# A minibinder on the helices and exposed strand of a dehydrogenase

The binder covers a largely hydrophobic surface of an isocitrate/isopropylmalate family dehydrogenase from Veillonellaceae. It lays a β-sheet over one of the target's helices, pairs its fifth strand with a target strand, and reaches a second helix and nearby loops. All structures here are predictions, and effects on binding are estimated from those models rather than measured.

Target sequence: MAKHIVVIPGDGIGEEITAGAVKVLEKIDEVCHIGLTFEKKPAGGTAYDLCGSPLPEDTIEAAKKADAILFGAVGGDKWDNVDPKLRPEQAVLGLRKALGLYVNLRPVKVPEVLAEYSPLKPDIVT

Starting binder: SQTYKVSDDLLLRIDIEKLSKLLNLYKIKATLIDKDGEEEIYYFNLQAFRDENGELKYFLEAYPEN

Structure prediction before any mutation:
Amino acid sequence: MAKHIVVIPGDGIGEEITAGAVKVLEKIDEVCHIGLTFEKKPAGGTAYDLCGSPLPEDTIEAAKKADAILFGAVGGDKWDNVDPKLRPEQAVLGLRKALGLYVNLRPVKVPEVLAEYSPLKPDIVT
Amino acid sequence: SQTYKVSDDLLLRIDIEKLSKLLNLYKIKATLIDKDGEEEIYYFNLQAFRDENGELKYFLEAYPEN
Repeated sequence: MAKHIVVIPGDGIGEEITAGAVKVLEKIDEVCHIGLTFEKKPAGGTAYDLCGSPLPEDTIEAAKKADAILFGAVGGDKWDNVDPKLRPEQAVLGLRKALGLYVNLRPVKVPEVLAEYSPLKPDIVT
Repeated sequence: SQTYKVSDDLLLRIDIEKLSKLLNLYKIKATLIDKDGEEEIYYFNLQAFRDENGELKYFLEAYPEN
């Protein structure tokens, strides 16, 4: 059962921290045999510099298709004078909104989360 | 916490702390432990949610160790 992860490093230290996170996810995949795939997409100030938007539509579309999103960090002094609606922080807010994370929440029970991760059950003796 | 053997020379320890039951938000600490006992520690916030089709998905935020 393959799972696709969209990696959004963002700005600043975001590249370093997401690279570390991918290393961990790859080790988990070795144990659990999930078949993880990774796709990198821009967001934040970096994306604003590239295409005029802190949250490109291609990033939103990829995130909606993915099984999981791995988000790094956005922001930096370089963009303090940008239109508030286009500042890097708008990327994380907009992405959470696009994915429905801002709606009134219904609790997801811990067993239900674990059931969705059943292919991740480790080959361990504990 | 749970510890998994990745290989003869590498262990992975996972610690999970629930940050918010209402938001389905968890703090995950992942520790890679080599044969010499050296540790590399990684932190994630994980939020589980269902998309508009009812499919379970995850939003992970990586952050530096503290």

Each variant is made from the baseline, the best design up to that point, and compared with it.

## The helix end and the paired strand

The first substitution is Y4I, in binder strand 1, where the tyrosine only grazes target V31. The variant ranks about the same and is set aside. Isoleucine does pack against V31, but binder V6 loses target E30, so the changes may offset each other.

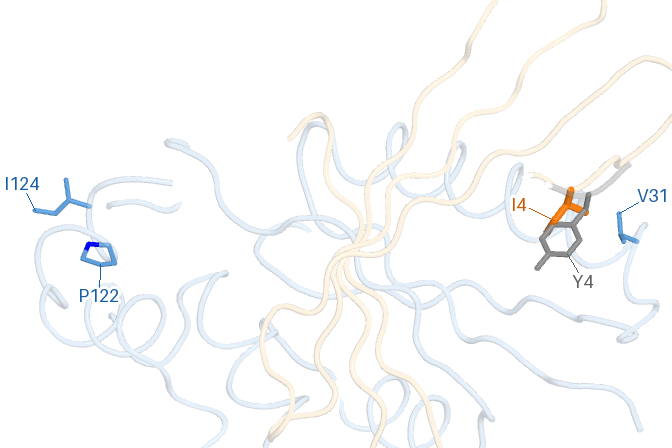
Y4I near target V31, P122 and I124, with the old side chain gray, the new one orange and target residues blue. Here and below, any dashes link polar atoms that lie close in one sampled model; the text follows the consensus of the predictions, so the two can differ.

L60I lies in strand 5, where the leucine packs on target L70 and makes backbone hydrogen bonds with I69 and F71. It is predicted to bind better and becomes the baseline. Isoleucine keeps those contacts, while binder L11 gains target V125, and binder A48 and L56 gain V108. A β-branched side chain favors an extended backbone, which may help seat the sheet.

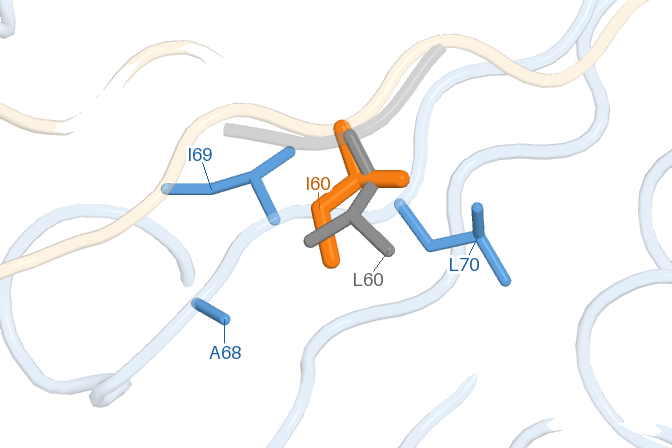
L60I beside target A68, I69 and L70.

## The target loop and R96

N24R and R50F come together. Binder N24 hydrogen-bonds to the backbone of target R106 and V108 and packs on P107, while binder R50 brushes N104 and R106. The predicted effect is neutral. Neither replacement holds a steady contact, the pose shifts, and the packing gained with L60I disappears, suggesting that those peripheral contacts matter little.

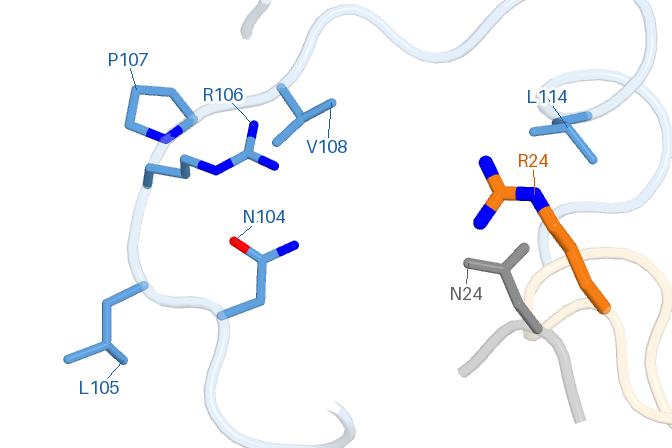
N24R by target N104 through V108 and L114.

The next pair is L22Y and E61V. Binder L22 rests on target L105, and E61 forms a salt bridge with target R96. The ranking hardly moves. Tyrosine has no lasting contact, and valine only skims target F71, G72 and R96. The salt bridge appears dispensable, at least in this combination.

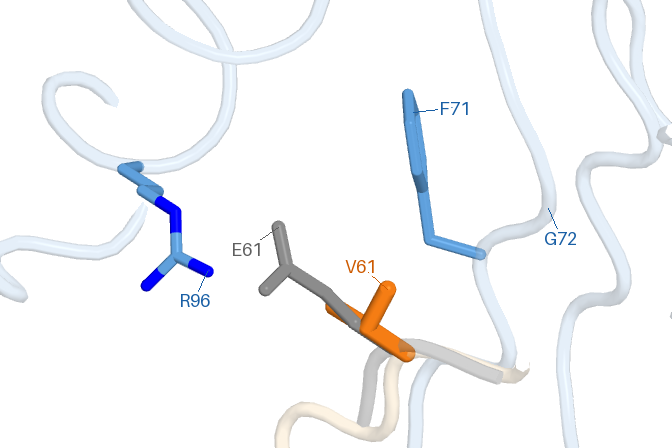
E61V next to target F71, G72 and R96.

R50E reverses the charge of the arginine that brushes target N104 and R106. It is computed to be neutral. Glutamate packs on V108, and neighboring binder residues gain target V110, P111 and L114, but binder N24 loses R106 and P107. This looks like an even trade.

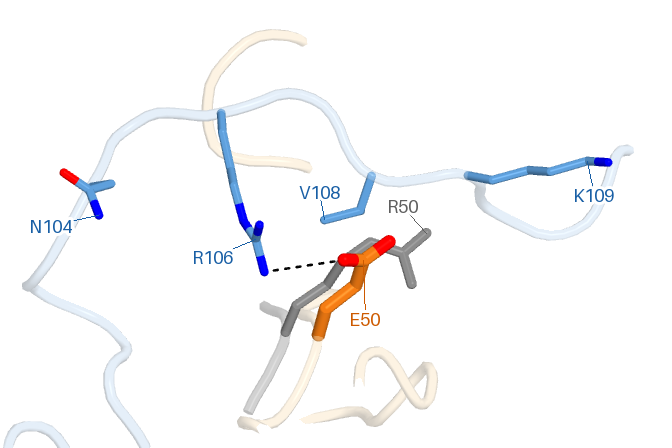
R50E among target N104, R106, V108 and K109.

## The helix face

Y4E and F44P replace two aromatics: in the baseline, Y4 packs on target V31, and F44, in strand 4, on A21 and V24. This variant is predicted to bind far worse. No reliable pose emerges, so its contacts cannot be read. Proline may disrupt the middle of the sheet, and glutamate brings charge to a nonpolar contact, but their effects cannot be separated.

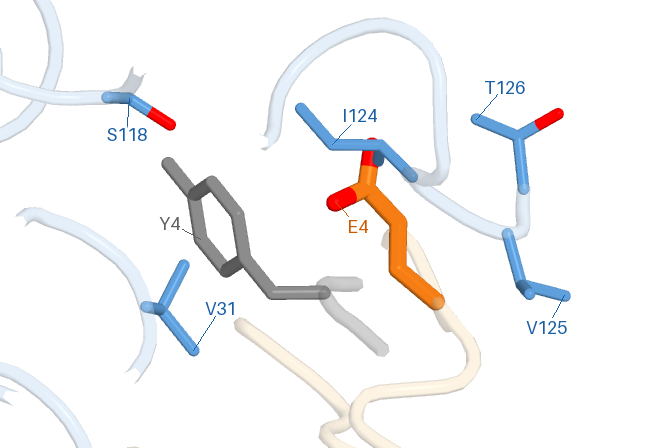
Y4E, with the variant overlaid on the earlier pose, near target V31, S118 and I124 through T126.

## Back at the target loop

N24R alone replaces the asparagine that bonds to the target backbone at R106 and V108. It ranks level with the baseline. Again the pose shifts and arginine finds no stable partner. Those hydrogen bonds probably contribute little, as is common where water competes for them.

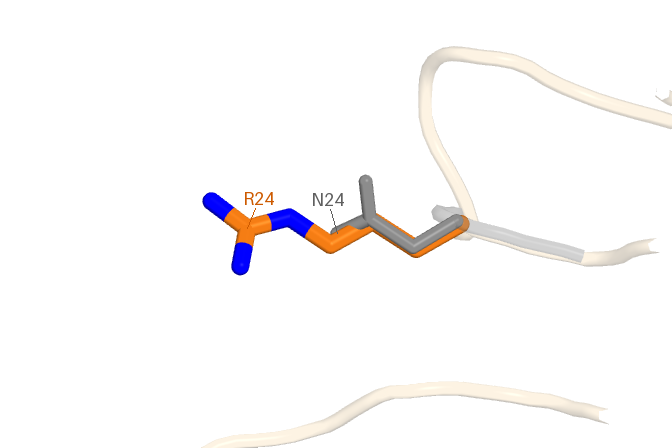
N24R with the old binder overlaid on the new pose, where no target residue is close enough to draw.

N24F puts an aromatic ring in place of the same hydrogen-bonding asparagine. Predicted binding is essentially unchanged. Phenylalanine packs on target P107 and V108 without the hydrogen bonds, so the position seems to accept very different chemistry.

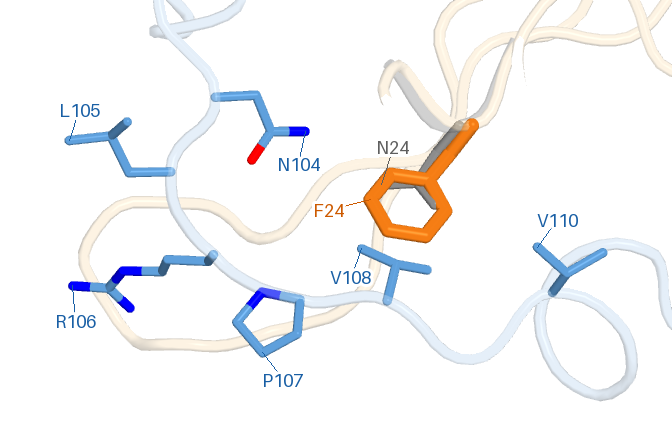
N24F along target N104 through V108 and V110.

R50V shortens the side chain that lightly touches target N104 and R106. This too ranks about the same. Valine packs on V108, while the pose shifts and binder N24 loses R106 and P107. As with glutamate, contacts seem to be exchanged without net benefit.

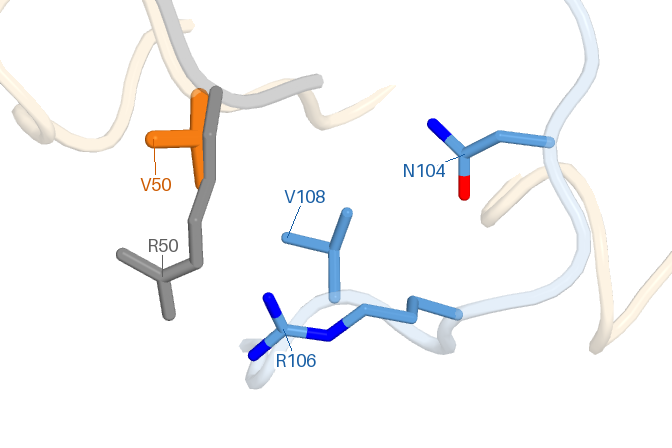
R50V near target N104, R106 and V108.

## The sheet over the helix

Y42L and L46R both alter strand 4, where Y42 covers target G20 and V24 and L46 grazes V110. The pair is computed to be strongly unfavorable. Leucine keeps only G20, arginine just reaches T126, and the pose shifts, taking binder Y4 off target V31. A broad ring may be needed over the space that glycine leaves on the helix, though the new charge could also be responsible.

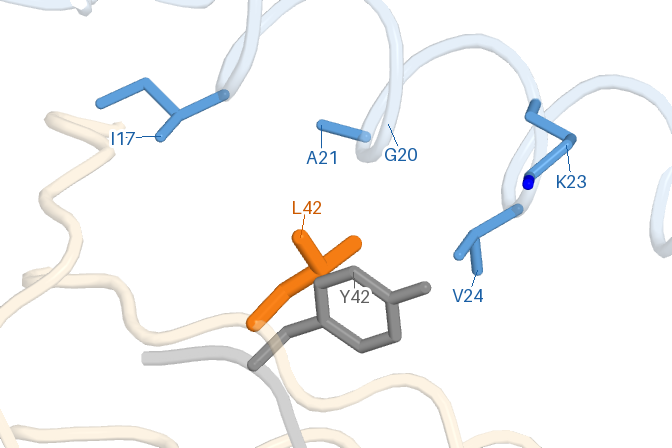
Y42L over target I17, G20, A21, K23 and V24.

I28M changes a residue in binder strand 3 that has no steady target contact. The ranking stays much as it was. Methionine makes no such contact either, which probably explains the indifference.

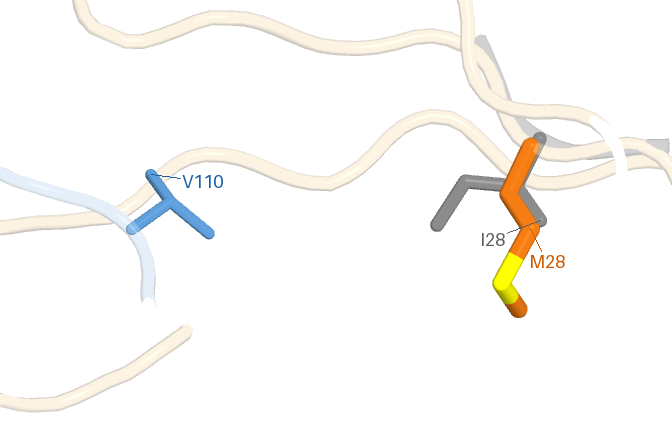
I28M with target V110 nearby.

A62P sits in strand 5, where alanine packs on target I17 and shares a backbone hydrogen bond with F71. It ranks higher and joins L60I in the baseline. Proline, which has no amide hydrogen, gives up that bond but packs on target I17, T18, A21 and L70. Filling this niche between helix and strand seems to outweigh the loss.

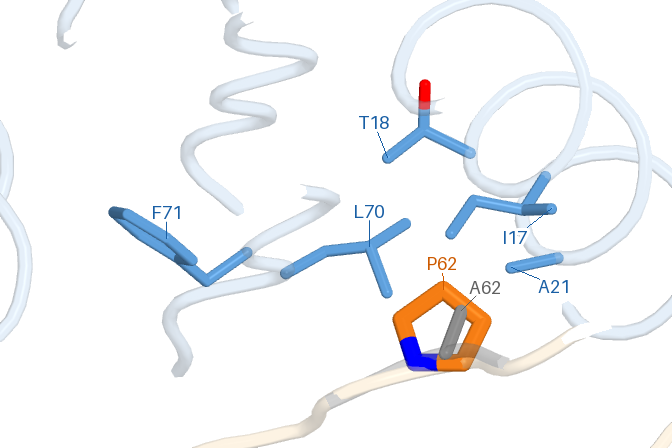
A62P among target I17, T18, A21, L70 and F71.

N45Y enlarges a strand 4 residue with no consistent target contact. The computed effect is negligible. Tyrosine makes none either, apparently because neighboring strand residues point to opposite faces and position 44 is the one facing the helix.

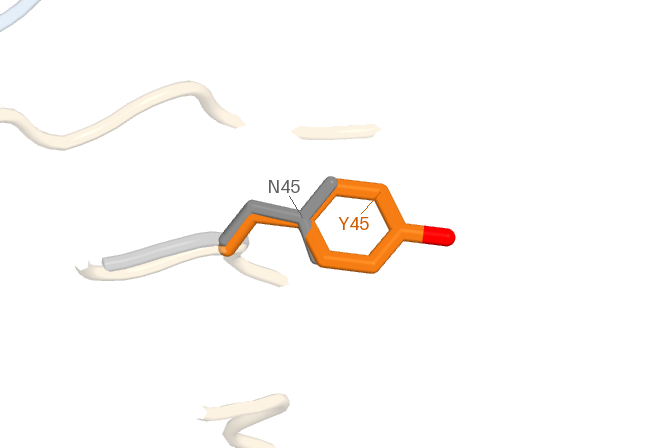
N45Y, with no target residue near enough to draw.

L23Y is paired with F44M. Binder L23, in a loop, has no steady contact, while F44 packs on target A21 and V24. The variant is predicted to bind better, and both substitutions are carried forward. Tyrosine reaches target L105, and methionine retains A21 and V24. Either the added contact or a more adaptable fit on the helix could be responsible, since neither substitution is tested alone.

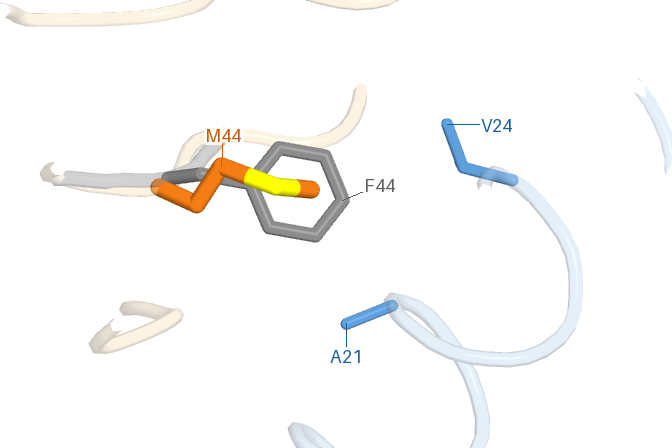
F44M against target A21 and V24.

## The edges of the sheet

K5R accompanies another N45Y; binder K5 grazes target V31, and N45 has no regular partner. The result ranks alongside the baseline. Although the pose shifts, arginine still only grazes V31 and tyrosine stays uninvolved, so there seems little to gain.

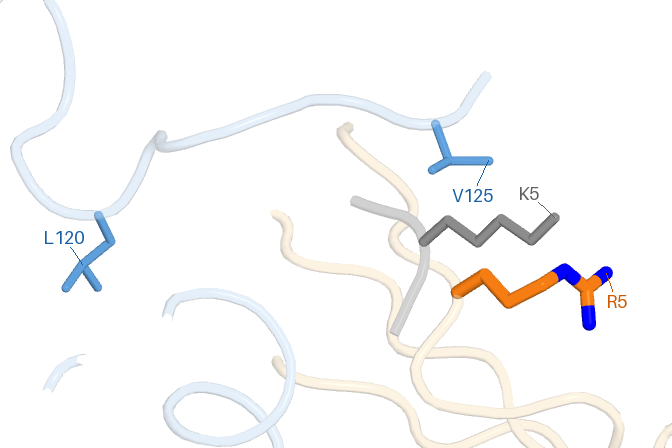
K5R near target L120 and V125.

Y58F removes a hydroxyl from a binder residue whose backbone pairs with target D67 and I69. It is computed to make little difference. The pose shifts, but the pairing survives, as expected for bonds that do not involve the side chain.

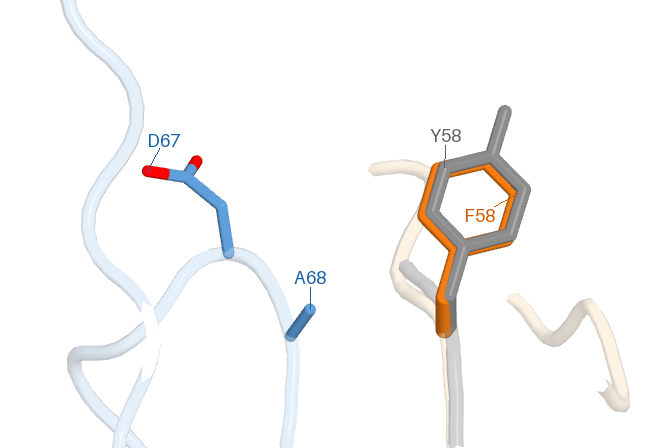
Y58F beside target D67 and A68, with the old binder overlaid on the new pose.

K57R replaces a lysine that hydrogen-bonds to the target backbone at K64 and A66 and packs on D67. Its rank is about the same. Arginine adds a bond to the A63 backbone and packing on K64, while the pose shifts and binder N24 loses its packing on target V108. Either cation seems able to cap this helix end.

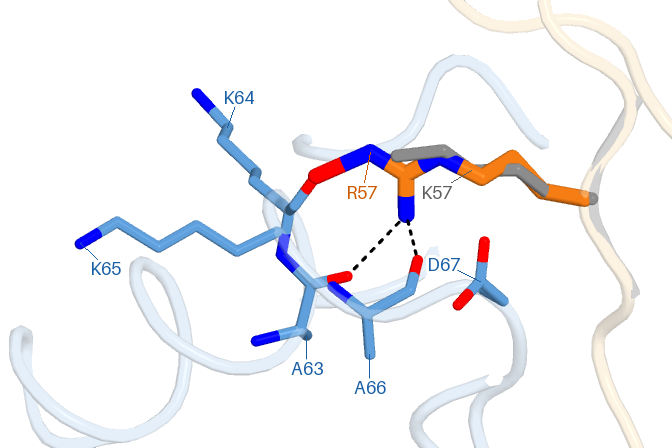
K57R by target A63 through D67, with the old binder overlaid on the new pose.

## The whole interface

The best design carries L23Y, F44M, L60I and A62P. It ranks far higher than the start, and its interface is confidently predicted.

Final binder: SQTYKVSDDLLLRIDIEKLSKLYNLYKIKATLIDKDGEEEIYYMNLQAFRDENGELKYFIEPYPEN

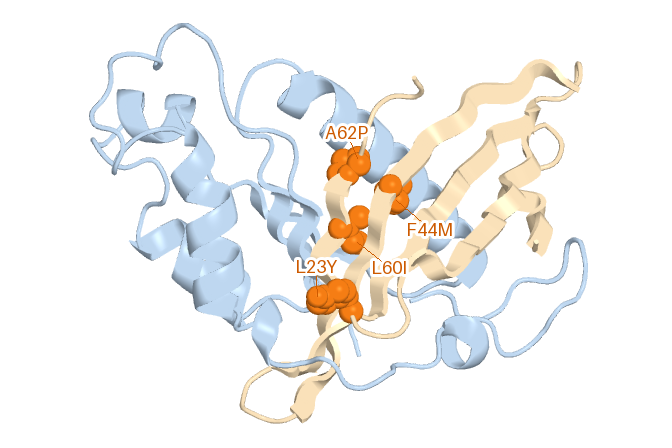
The final complex, with the target pale blue, the binder pale orange and the substituted side chains as orange spheres.

The predictions favor a binder that pairs positions 58 and 60 with the target backbone at D67, I69 and F71 and packs nonpolar side chains around that seam. Isoleucine suits position 60, against target L70, and proline suits 62, in the niche by target I17, T18 and A21. Binder F49 and F59 cover the patch around target L99 and L101, though neither is varied.

On the helix, the models favor keeping tyrosine at 42 and a sizable hydrophobic residue at 44, with methionine there doing well alongside tyrosine at 23. Lysine or arginine serves at 57. Positions 24, 28, 45 and 50 tolerate change with no predicted reward. The combinations to avoid are Y4E with F44P and Y42L with L46R, both of which remove aromatic cover from the helix and introduce a charge.